Interviewer: The target is the CBM20 domain of the putative glycerophosphocholine phosphodiesterase GPCPD1 homolog 1 from Caenorhabditis elegans: MDQDYKAHFKVFCSEVREWEKIHVVGSLPVLGEWNPRKSFPLTKSTDEENTFHAIVSVPSSIKEFNFRYIRVMYLDPSENNTSEPIMVLSKWETFNNARTCLIGVESQDGVARKNITDQFGS

The starting antibody Fv, with heavy (HC) and light (LC) chains each numbered sequentially, is: VH: QVQLVQSGAEVKKPGASVKVSCKGSGYNFRYNIMHWVRQAPGQRLEWIGEILPQKRKSYYNQKFKGRVTLTVDISASTAYMELSSLRSEDTAVYYCARAILLAELLLSIDVWGQGTLVTVSS VL: DVVMTQSPLSLPVTPGEPASISCRSSQSLVQFDGYTDLNWYLQKPGQSPQLLIYGASNRYSGVPDRFSGSGSGTDFTLKISRVEAEDVGVYYCMQSLGDPYTFGQGTKVEIK

Predicted complex (target, then binder):
């Protein structure tokens, strides 16, 4: 029950616009199963420029998953409207094979963790 | 009909500044990125930068960093490009152009303004 | 910067005959999902540029079906199956995958 794995994403993106956000999209259900509209949002770092983070819980039964980073933006039809913003995909990171996270080494501190540090598009 | 109407031709001396306006009509000005592009005589078209009116945030081609400022007046549906410290090589036709989502995930510049000739002569 | 190279730079044509314009990028323009950040524009004499083709091969709304785009990766072609007098002007390819966005040199199409 408490055997979830914590995938810590960190990505640098110098091309990001101030109005954009970075999401991760991938094979896992929590990563939207490659549907950009169901991608997992990253949080912009306050301490590092053009750096984005997320912590994603992954079932321990998952030994491998694939993912990519995307730049997205949200358009708000009205500044005072409570309607949900419209998500628009700006750009996938550069075309290549999907990134692979292999979960083969576990922490001994009682919470398994995998640190993932990437450069957007490389 | 979507239309971008730009301000008239300008003649400037080196070291001066120029501010070109671009009034959009027939579409939702605040939610669509506005680009600026120029073409000097005999040269390639050259991307200057972009602004998202809703956020009032801009992104610039590094070539123009420090000399160009993009702004908007949303109530007037008007974008502005200001270029400072003008040099003779800044003589060009300057265009505004909007981007729109044309495929599910593909943003493209589709409509251009008529262009504004800026002449810089000593 | 991604370098965009067009050929030919000048293309005299006879009305009713086909025309073909090449555009080559210094790197692949294909995104992960297969979309290609390559557009074609025409600037007719005295007019604003107009979008003809987006995503390498998609005809923009209102563009006649005599215009077609093809290619992927780094090599792209714009074809006009039967050139008409109103097709004269300068044709540009543009990439929007990398920063800064960059254009080809332009191809001037004119009637012989």
């Amino acid at each position: 029950m408490d055997q979830d794995y914590k995938a810590h994403f960190k990505v640098f993106c110098s091309e990001v616009r101030e109005w954009e956000k970075i999401h991760v999209v991938g094979s896992l259900p929590v990563l939207g199963e490659w549907n950009p509209r169901k991608s997992f949002p990253l949080t912009k770092s306050t301490d590092e420029e053009n750096t984005f983070h997320a912590i994603v819980s992954v079932p321990s039964s998952i030994k491998e998953f694939n993912f990519r980073y995307i730049r997205v933006m949200y358009l708000d039809p009205s500044e005072n409207n409570t309607s949900e913003p419209i998500m628009v995909l700006s750009k996938w990171e550069t075309f290549n094979n999907a990134r692979t996270c292999l979960i083969g080494v576990e922490s001994q501190d009682g919470v398994a963790r995998k640190n993932i540090t990437d450069q957007f598009g490389s | 009909q979507v239309q971008l109407v730009q301000s008239g031709a300008e003649v400037k001396k080196p070291g001066a500044s120029v501010k070109v306006s671009c009034k959009g009509s027939g579409y939702n000005f605040r939610y669509n990125i506005m680009h600026w592009v120029r073409q000097a005589p005999g040269q390639r078209l050259e991307w200057i930068g972009e602004i998202l009116p809703q956020k009032r945030k801009s992104y610039y081609n590094q070539k123009f960093k420090g000399r160009v400022t993009l702004t908007v007046d949303i109530s007037a549906s008007t974008a502005y490009m200001e270029l400072s410290s003008l040099r003779s090589e800044d003589t060009a036709v300057y265009y505004c152009a909007r981007a729109i989502l044309l495929a599910e995930l593909l943003l493209s510049i589709d409509v251009w303004g008529q262009g504004t000739l800026v002449t810089v002569s000593s | 910067d991604v370098v965009m190279t067009q050929s030919p730079l000048s293309l005299p044509v006879t009305p009713g005959e086909p025309a073909s314009i090449s555009c080559r990028s210094s790197q692949s323009l294909v995104q992960f999902d297969g979309y290609t950040d390559l557009n074609w524009y025409l600037q007719k004499p005295g007019q604003s540029p107009q979008l003809l083709i987006y995503g390498a091969s998609n005809r923009y709304s209102g563009v006649p079906d005599r215009f077609s785009g093809s290619g992927s990766g780094t090599d792209f072609t714009l074809k006009i199956s039967r050139v008409e007098a109103e097709d004269v002007g300068v044709y540009y390819c543009m990439q929007s995958l990398g920063d800064p966005y960059t254009f080809g040199q332009g191809t001037k199409v004119e009637i012989k």

Designer: All structures and outcomes here are computed from predictions of the interface, not measured.

Interviewer: What does LC V30->L do in CDR-L1?

Designer: It is predicted to be harmless. Valine has no consistent contact, while leucine rests against target F95 and forms a hydrogen bond with it, backbone to backbone. That brings no net gain, so the start remains the running best.

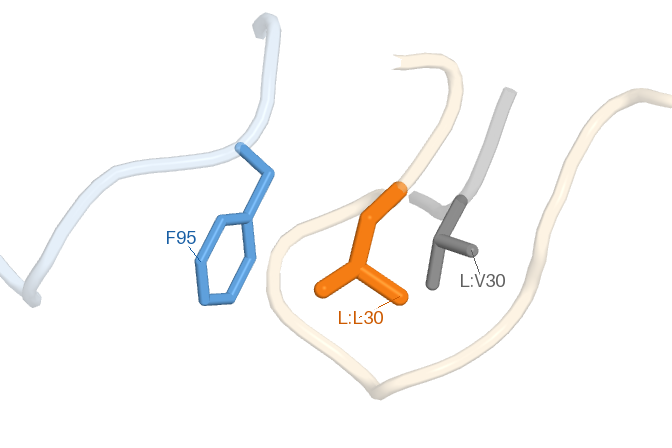
LC V30->L beside target F95, with the old side chain gray, the new one orange and the target blue. Only one of the repeated predictions is pictured each time, with dashes for its possible hydrogen bonds; the text goes by what most predictions agree on, which may be fewer bonds.

Interviewer: And HC Q54->R, in CDR-H2?

Designer: That mutant underperforms in silico. Glutamine hydrogen-bonds to the backbone of target D76, whereas arginine bonds to that of target Y74. Its large guanidinium group may fit this stretch less well.

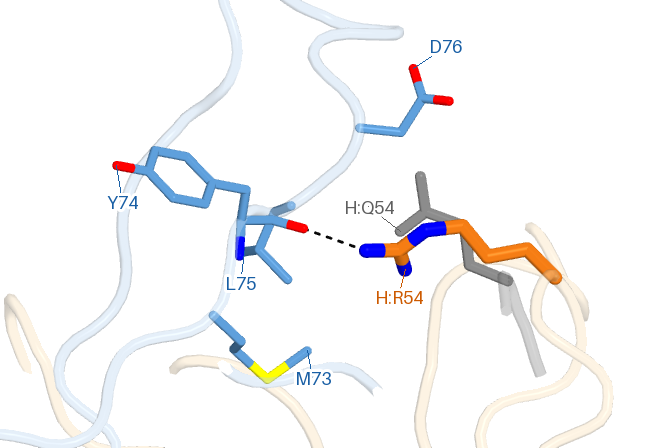
HC Q54->R with target M73, Y74, L75 and D76.

Interviewer: What about HC K57->I in the same loop?

Designer: Computed binding goes down sharply. Lysine lies against target E18 and W19 and forms a salt bridge with E18. A branched, uncharged isoleucine cannot make that bridge, which is a plausible cause, but the mutant's pose is too uncertain to describe its contacts.

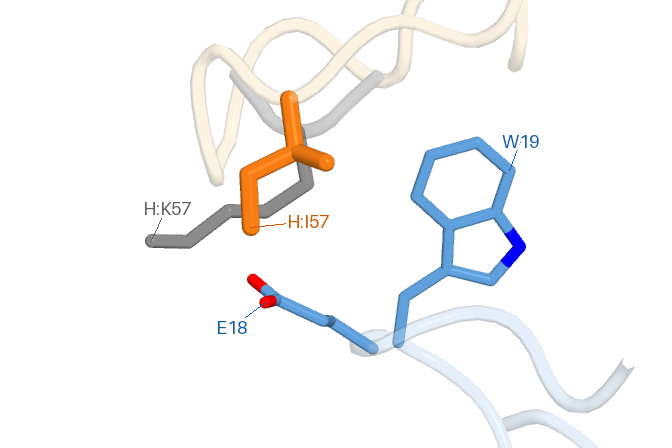
HC K57->I near target E18 and W19.

Interviewer: Suppose HC Y31->G, in CDR-H1, comes with LC V30->L?

Designer: Computed binding holds steady. Tyrosine covers target L75, D76 and P77, while glycine only grazes the first two, and LC L30 just brushes target N96. New contacts from nearby HC N28 and HC R30 may compensate for the missing ring.

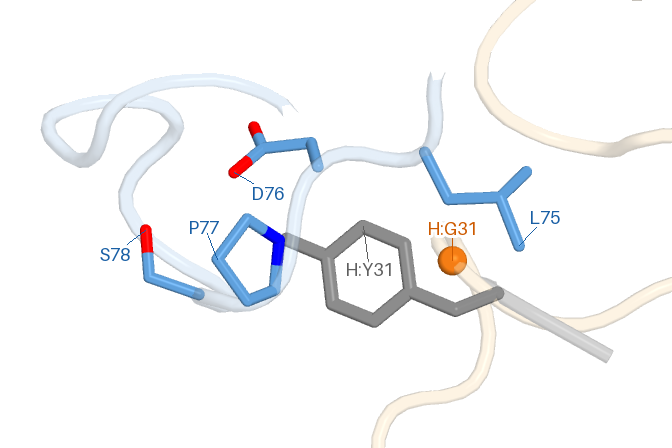
HC Y31->G with target L75, D76, P77 and S78.

Interviewer: How does HC S58->A fare in CDR-H2?

Designer: It is expected neither to help nor to hurt. Serine and alanine both skim target W19, so the hydroxyl seems to contribute little.

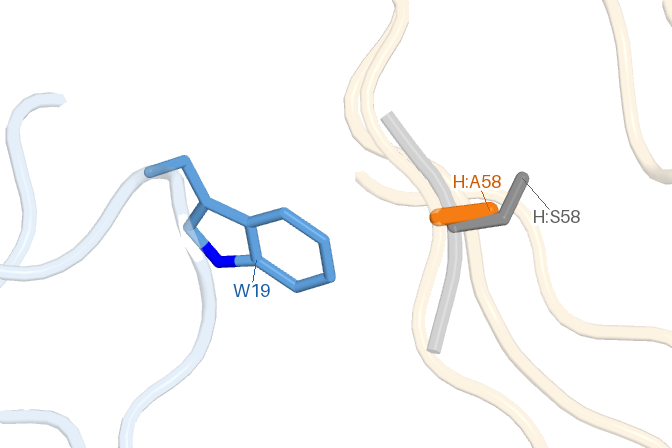
HC S58->A beside target W19.

Interviewer: What of LC Q31->D in CDR-L1, together with LC Y101->D in CDR-L3?

Designer: The pair is predicted to be harmless, although the pose shifts. LC D31 still touches target W92 but loses glutamine's hydrogen bond to that backbone and its contact with target K91. LC D101 forms a salt bridge with K91, where tyrosine only grazes target R17. Gain and loss may cancel.

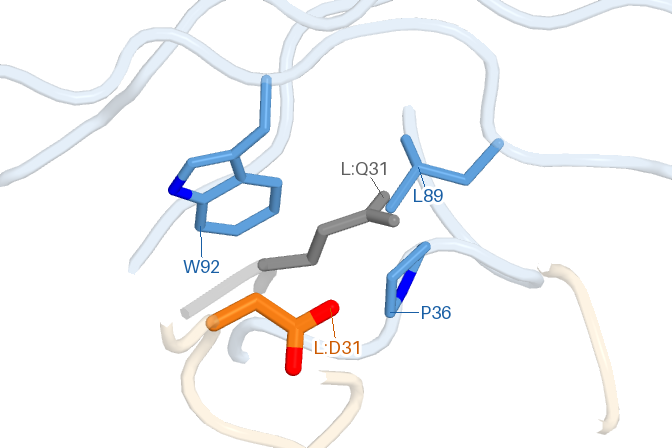
LC Q31->D near target P36, L89 and W92, with the old binder laid onto the new pose.

Interviewer: Back in CDR-H2, what does HC K55->R do?

Designer: It performs about like the running best in silico. Either side chain lies against target W19, suggesting that both long, positive residues suit the aromatic ring.

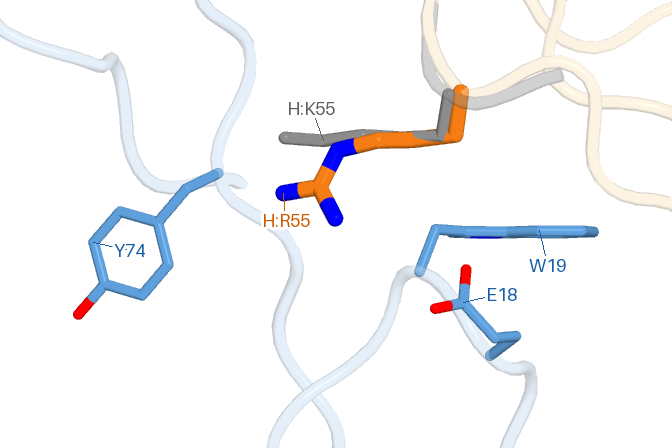
HC K55->R with target E18, W19 and Y74.

Interviewer: And LC D33->F in CDR-L1, with LC S96->Q in CDR-L3?

Designer: Computed binding hardly moves. Aspartate touches and hydrogen-bonds to target W92. Phenylalanine trades that bond for broader packing across target V25, W34, P36, I70 and W92, while some contacts elsewhere disappear. LC position 96 keeps its backbone hydrogen bond to target K91.

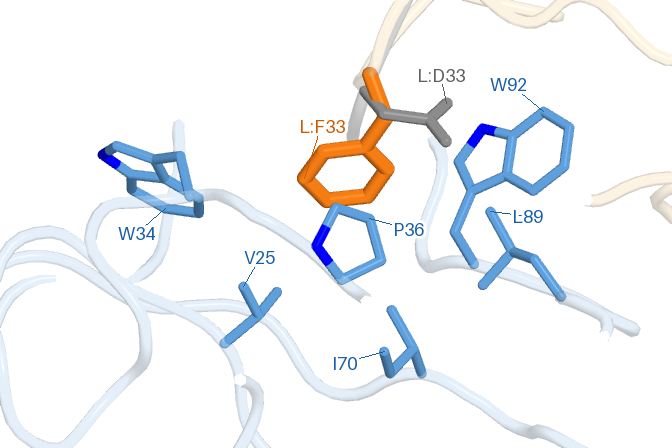
LC D33->F among target V25, W34, P36, I70, L89 and W92, with the old binder laid onto the new pose.

Interviewer: What happens with HC Y31->N?

Designer: It is predicted to be helpful, and this mutant becomes the running best. Asparagine only brushes target L75 and D76, giving up tyrosine's packing there and on P77, so the local contacts don't explain the gain. The effect may be indirect: HC Q54 gains a hydrogen bond to the backbone of target Y74, and HC L101 meets target V88.

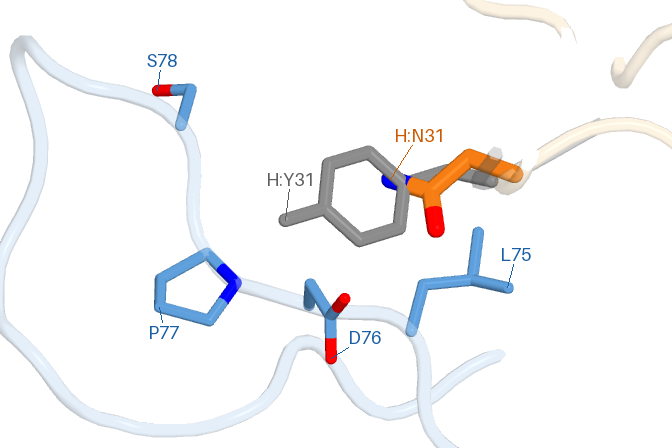
HC Y31->N with target L75, D76, P77 and S78.

Interviewer: On that background, what about LC F32->V in CDR-L1?

Designer: It is predicted to destabilize the complex, so phenylalanine stays. The ring spans target W34, R68, W92, N97 and A98, while valine reaches only R68 and W92. This aromatic patch probably needs a larger, flatter partner than valine.

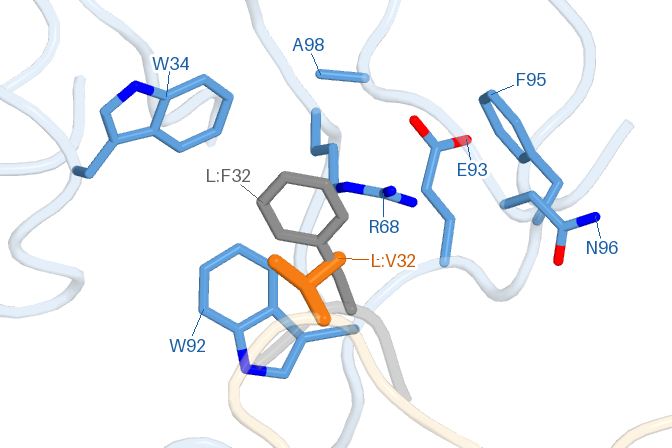
LC F32->V amid target residues including W34, R68, W92 and A98.

Interviewer: And HC L52->F in CDR-H2?

Designer: Computed binding goes up, and the mutation joins HC N31 in the running best. Leucine here contacts only target W19, whereas phenylalanine reaches W19, M73 and L75. The ring likely fills this hydrophobic surface more completely. HC N31 also settles against target L75.

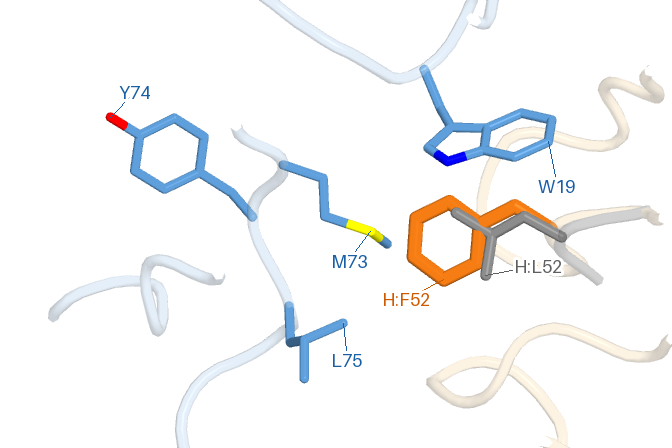
HC L52->F with target W19, M73, Y74 and L75.

Interviewer: How about HC L107->M in CDR-H3, plus LC D99->W in CDR-L3?

Designer: Together they are expected to hurt badly, and neither is kept. Methionine retains leucine's contacts with target M73 and V88. Tryptophan replaces a salt bridge to target R17 with packing against R17, R71 and K91, and LC D37 loses its bridge to K91. A bulky ring may disturb this positive cluster, but the two mutations' effects cannot be separated.

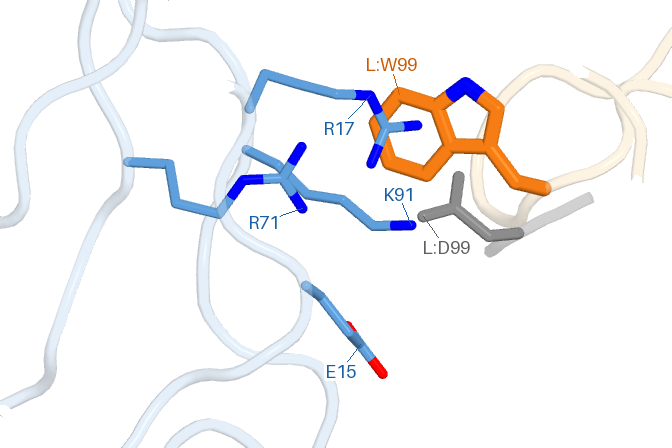
LC D99->W with target E15, R17, R71 and K91.

Interviewer: What does HC N31->F do?

Designer: It leaves computed binding about level, so asparagine stays. Both residues now lie against target L75 and D76. Phenylalanine loses the hydrogen bond to the D76 backbone, but HC R30 and HC Q54 each gain one, perhaps covering the loss.

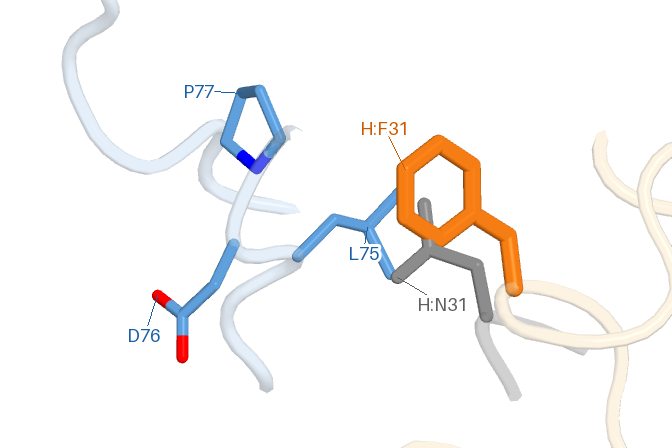
HC N31->F beside target L75, D76 and P77.

Interviewer: And HC R56->S in CDR-H2, with LC S96->F?

Designer: That combination is predicted to be harmless, without improving on the running best. Neither residue at HC position 56 holds a lasting target contact, and LC F96 keeps serine's backbone hydrogen bond to target K91.

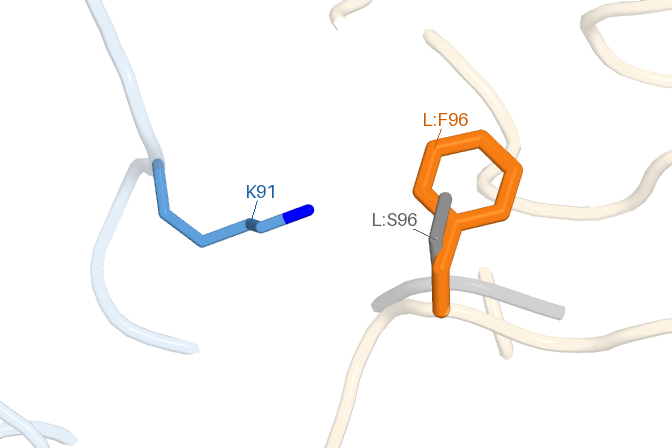
LC S96->F in the double mutant, beside target K91.

Interviewer: What about LC S96->F alone?

Designer: Computed binding is again essentially unchanged. The bond to target K91 comes from the binder's main chain, which probably explains why serine, glutamine and phenylalanine all serve.

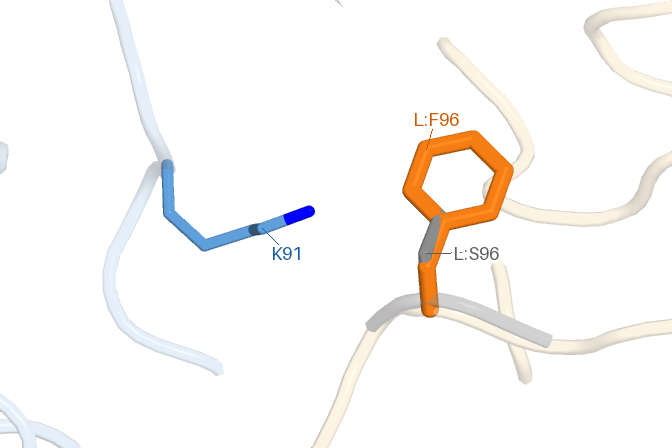
LC S96->F alone, beside target K91.

Interviewer: How does HC S58->A behave on the current running best?

Designer: It is still predicted to be harmless, and it is not carried forward. As before, either small side chain makes only glancing contact with target W19.

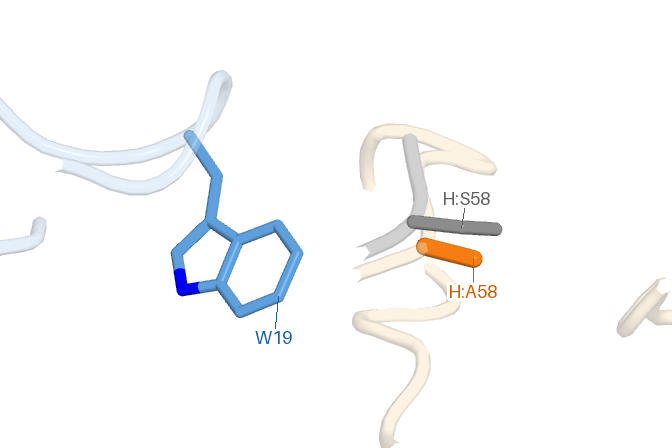
HC S58->A next to target W19.

Interviewer: And LC D33->G?

Designer: The mutant matches the running best in silico. Glycine gives up both the packing and the hydrogen bond with target W92, so these appear dispensable. A salt bridge gained between HC E104 and target R37 may offset them.

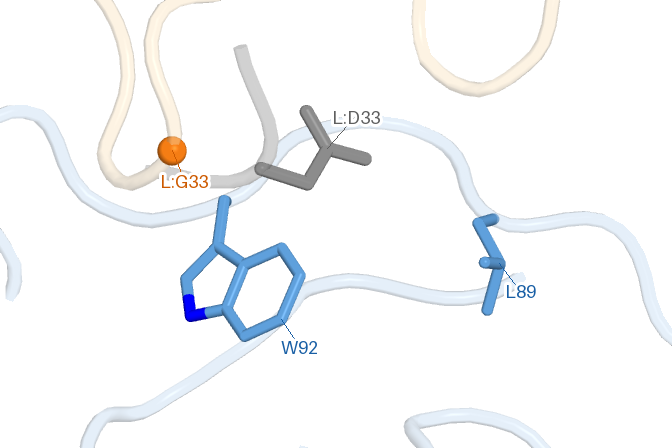
LC D33->G near target L89 and W92.

Interviewer: What of HC Q54->K, with HC L106->R in CDR-H3?

Designer: The pair is predicted to stabilize the complex, and both are kept. Glutamine here only skims target Y74, L75 and D76, while lysine lies against D76 and forms a salt bridge with it. Arginine preserves leucine's contact with target L89.

Elsewhere, HC E104 pairs with target R37, and LC L97 takes over from LC S96 in bonding to target K91. The salt bridges from LC D37 to target K91 and from LC D99 to target R17 are lost. The new bridge to D76 is a plausible contributor, but neither mutation can be credited alone.

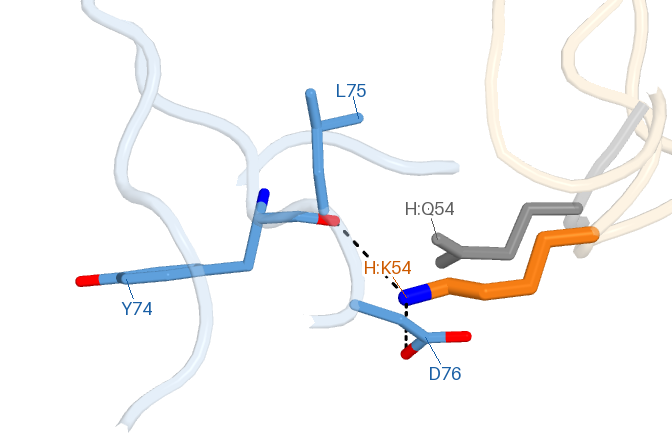
HC Q54->K with target Y74, L75 and D76.

Interviewer: Which design ranks highest overall?

Designer: The one carrying HC Y31->N, HC L52->F, HC Q54->K and HC L106->R, which far outperforms the start in silico and has a confidently predicted interface: VH: QVQLVQSGAEVKKPGASVKVSCKGSGYNFRNNIMHWVRQAPGQRLEWIGEIFPKKRKSYYNQKFKGRVTLTVDISASTAYMELSSLRSEDTAVYYCARAILLAELRLSIDVWGQGTLVTVSS VL: DVVMTQSPLSLPVTPGEPASISCRSSQSLVQFDGYTDLNWYLQKPGQSPQLLIYGASNRYSGVPDRFSGSGSGTDFTLKISRVEAEDVGVYYCMQSLGDPYTFGQGTKVEIK

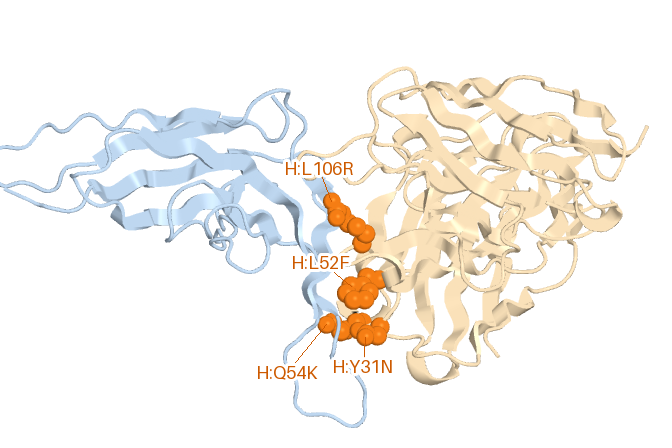
The whole final complex, with the target pale blue, the binder pale orange and side chains that differ from the start as orange spheres.

Interviewer: So what does this target want from a binder?

Designer: The predictions favor aromatic rings on two patches: HC F52 against target W19, M73 and L75, and LC F32 against target W34, R68 and W92. CDR-H3 adds packing on target V88 and L89 through HC positions 105 to 107.

They also favor complementary charges around those patches. HC K57 pairs with target E18, HC R30 and HC K54 with target D76, HC E50 with target R17, and HC E104 with target R37. Charge alone seems insufficient at HC position 54, since arginine is predicted to be harmful there, and lysine's support comes only alongside HC R106. At HC position 31, asparagine is favored over tyrosine, though phenylalanine matches it on a later background, so no simple size rule follows.

HC positions 56 and 58 and LC positions 30, 33 and 96 appear tolerant, and extra contacts there need not raise computed binding. The predictions argue against putting isoleucine in place of HC K57, shrinking LC F32 to valine, or combining LC W99 with HC M107.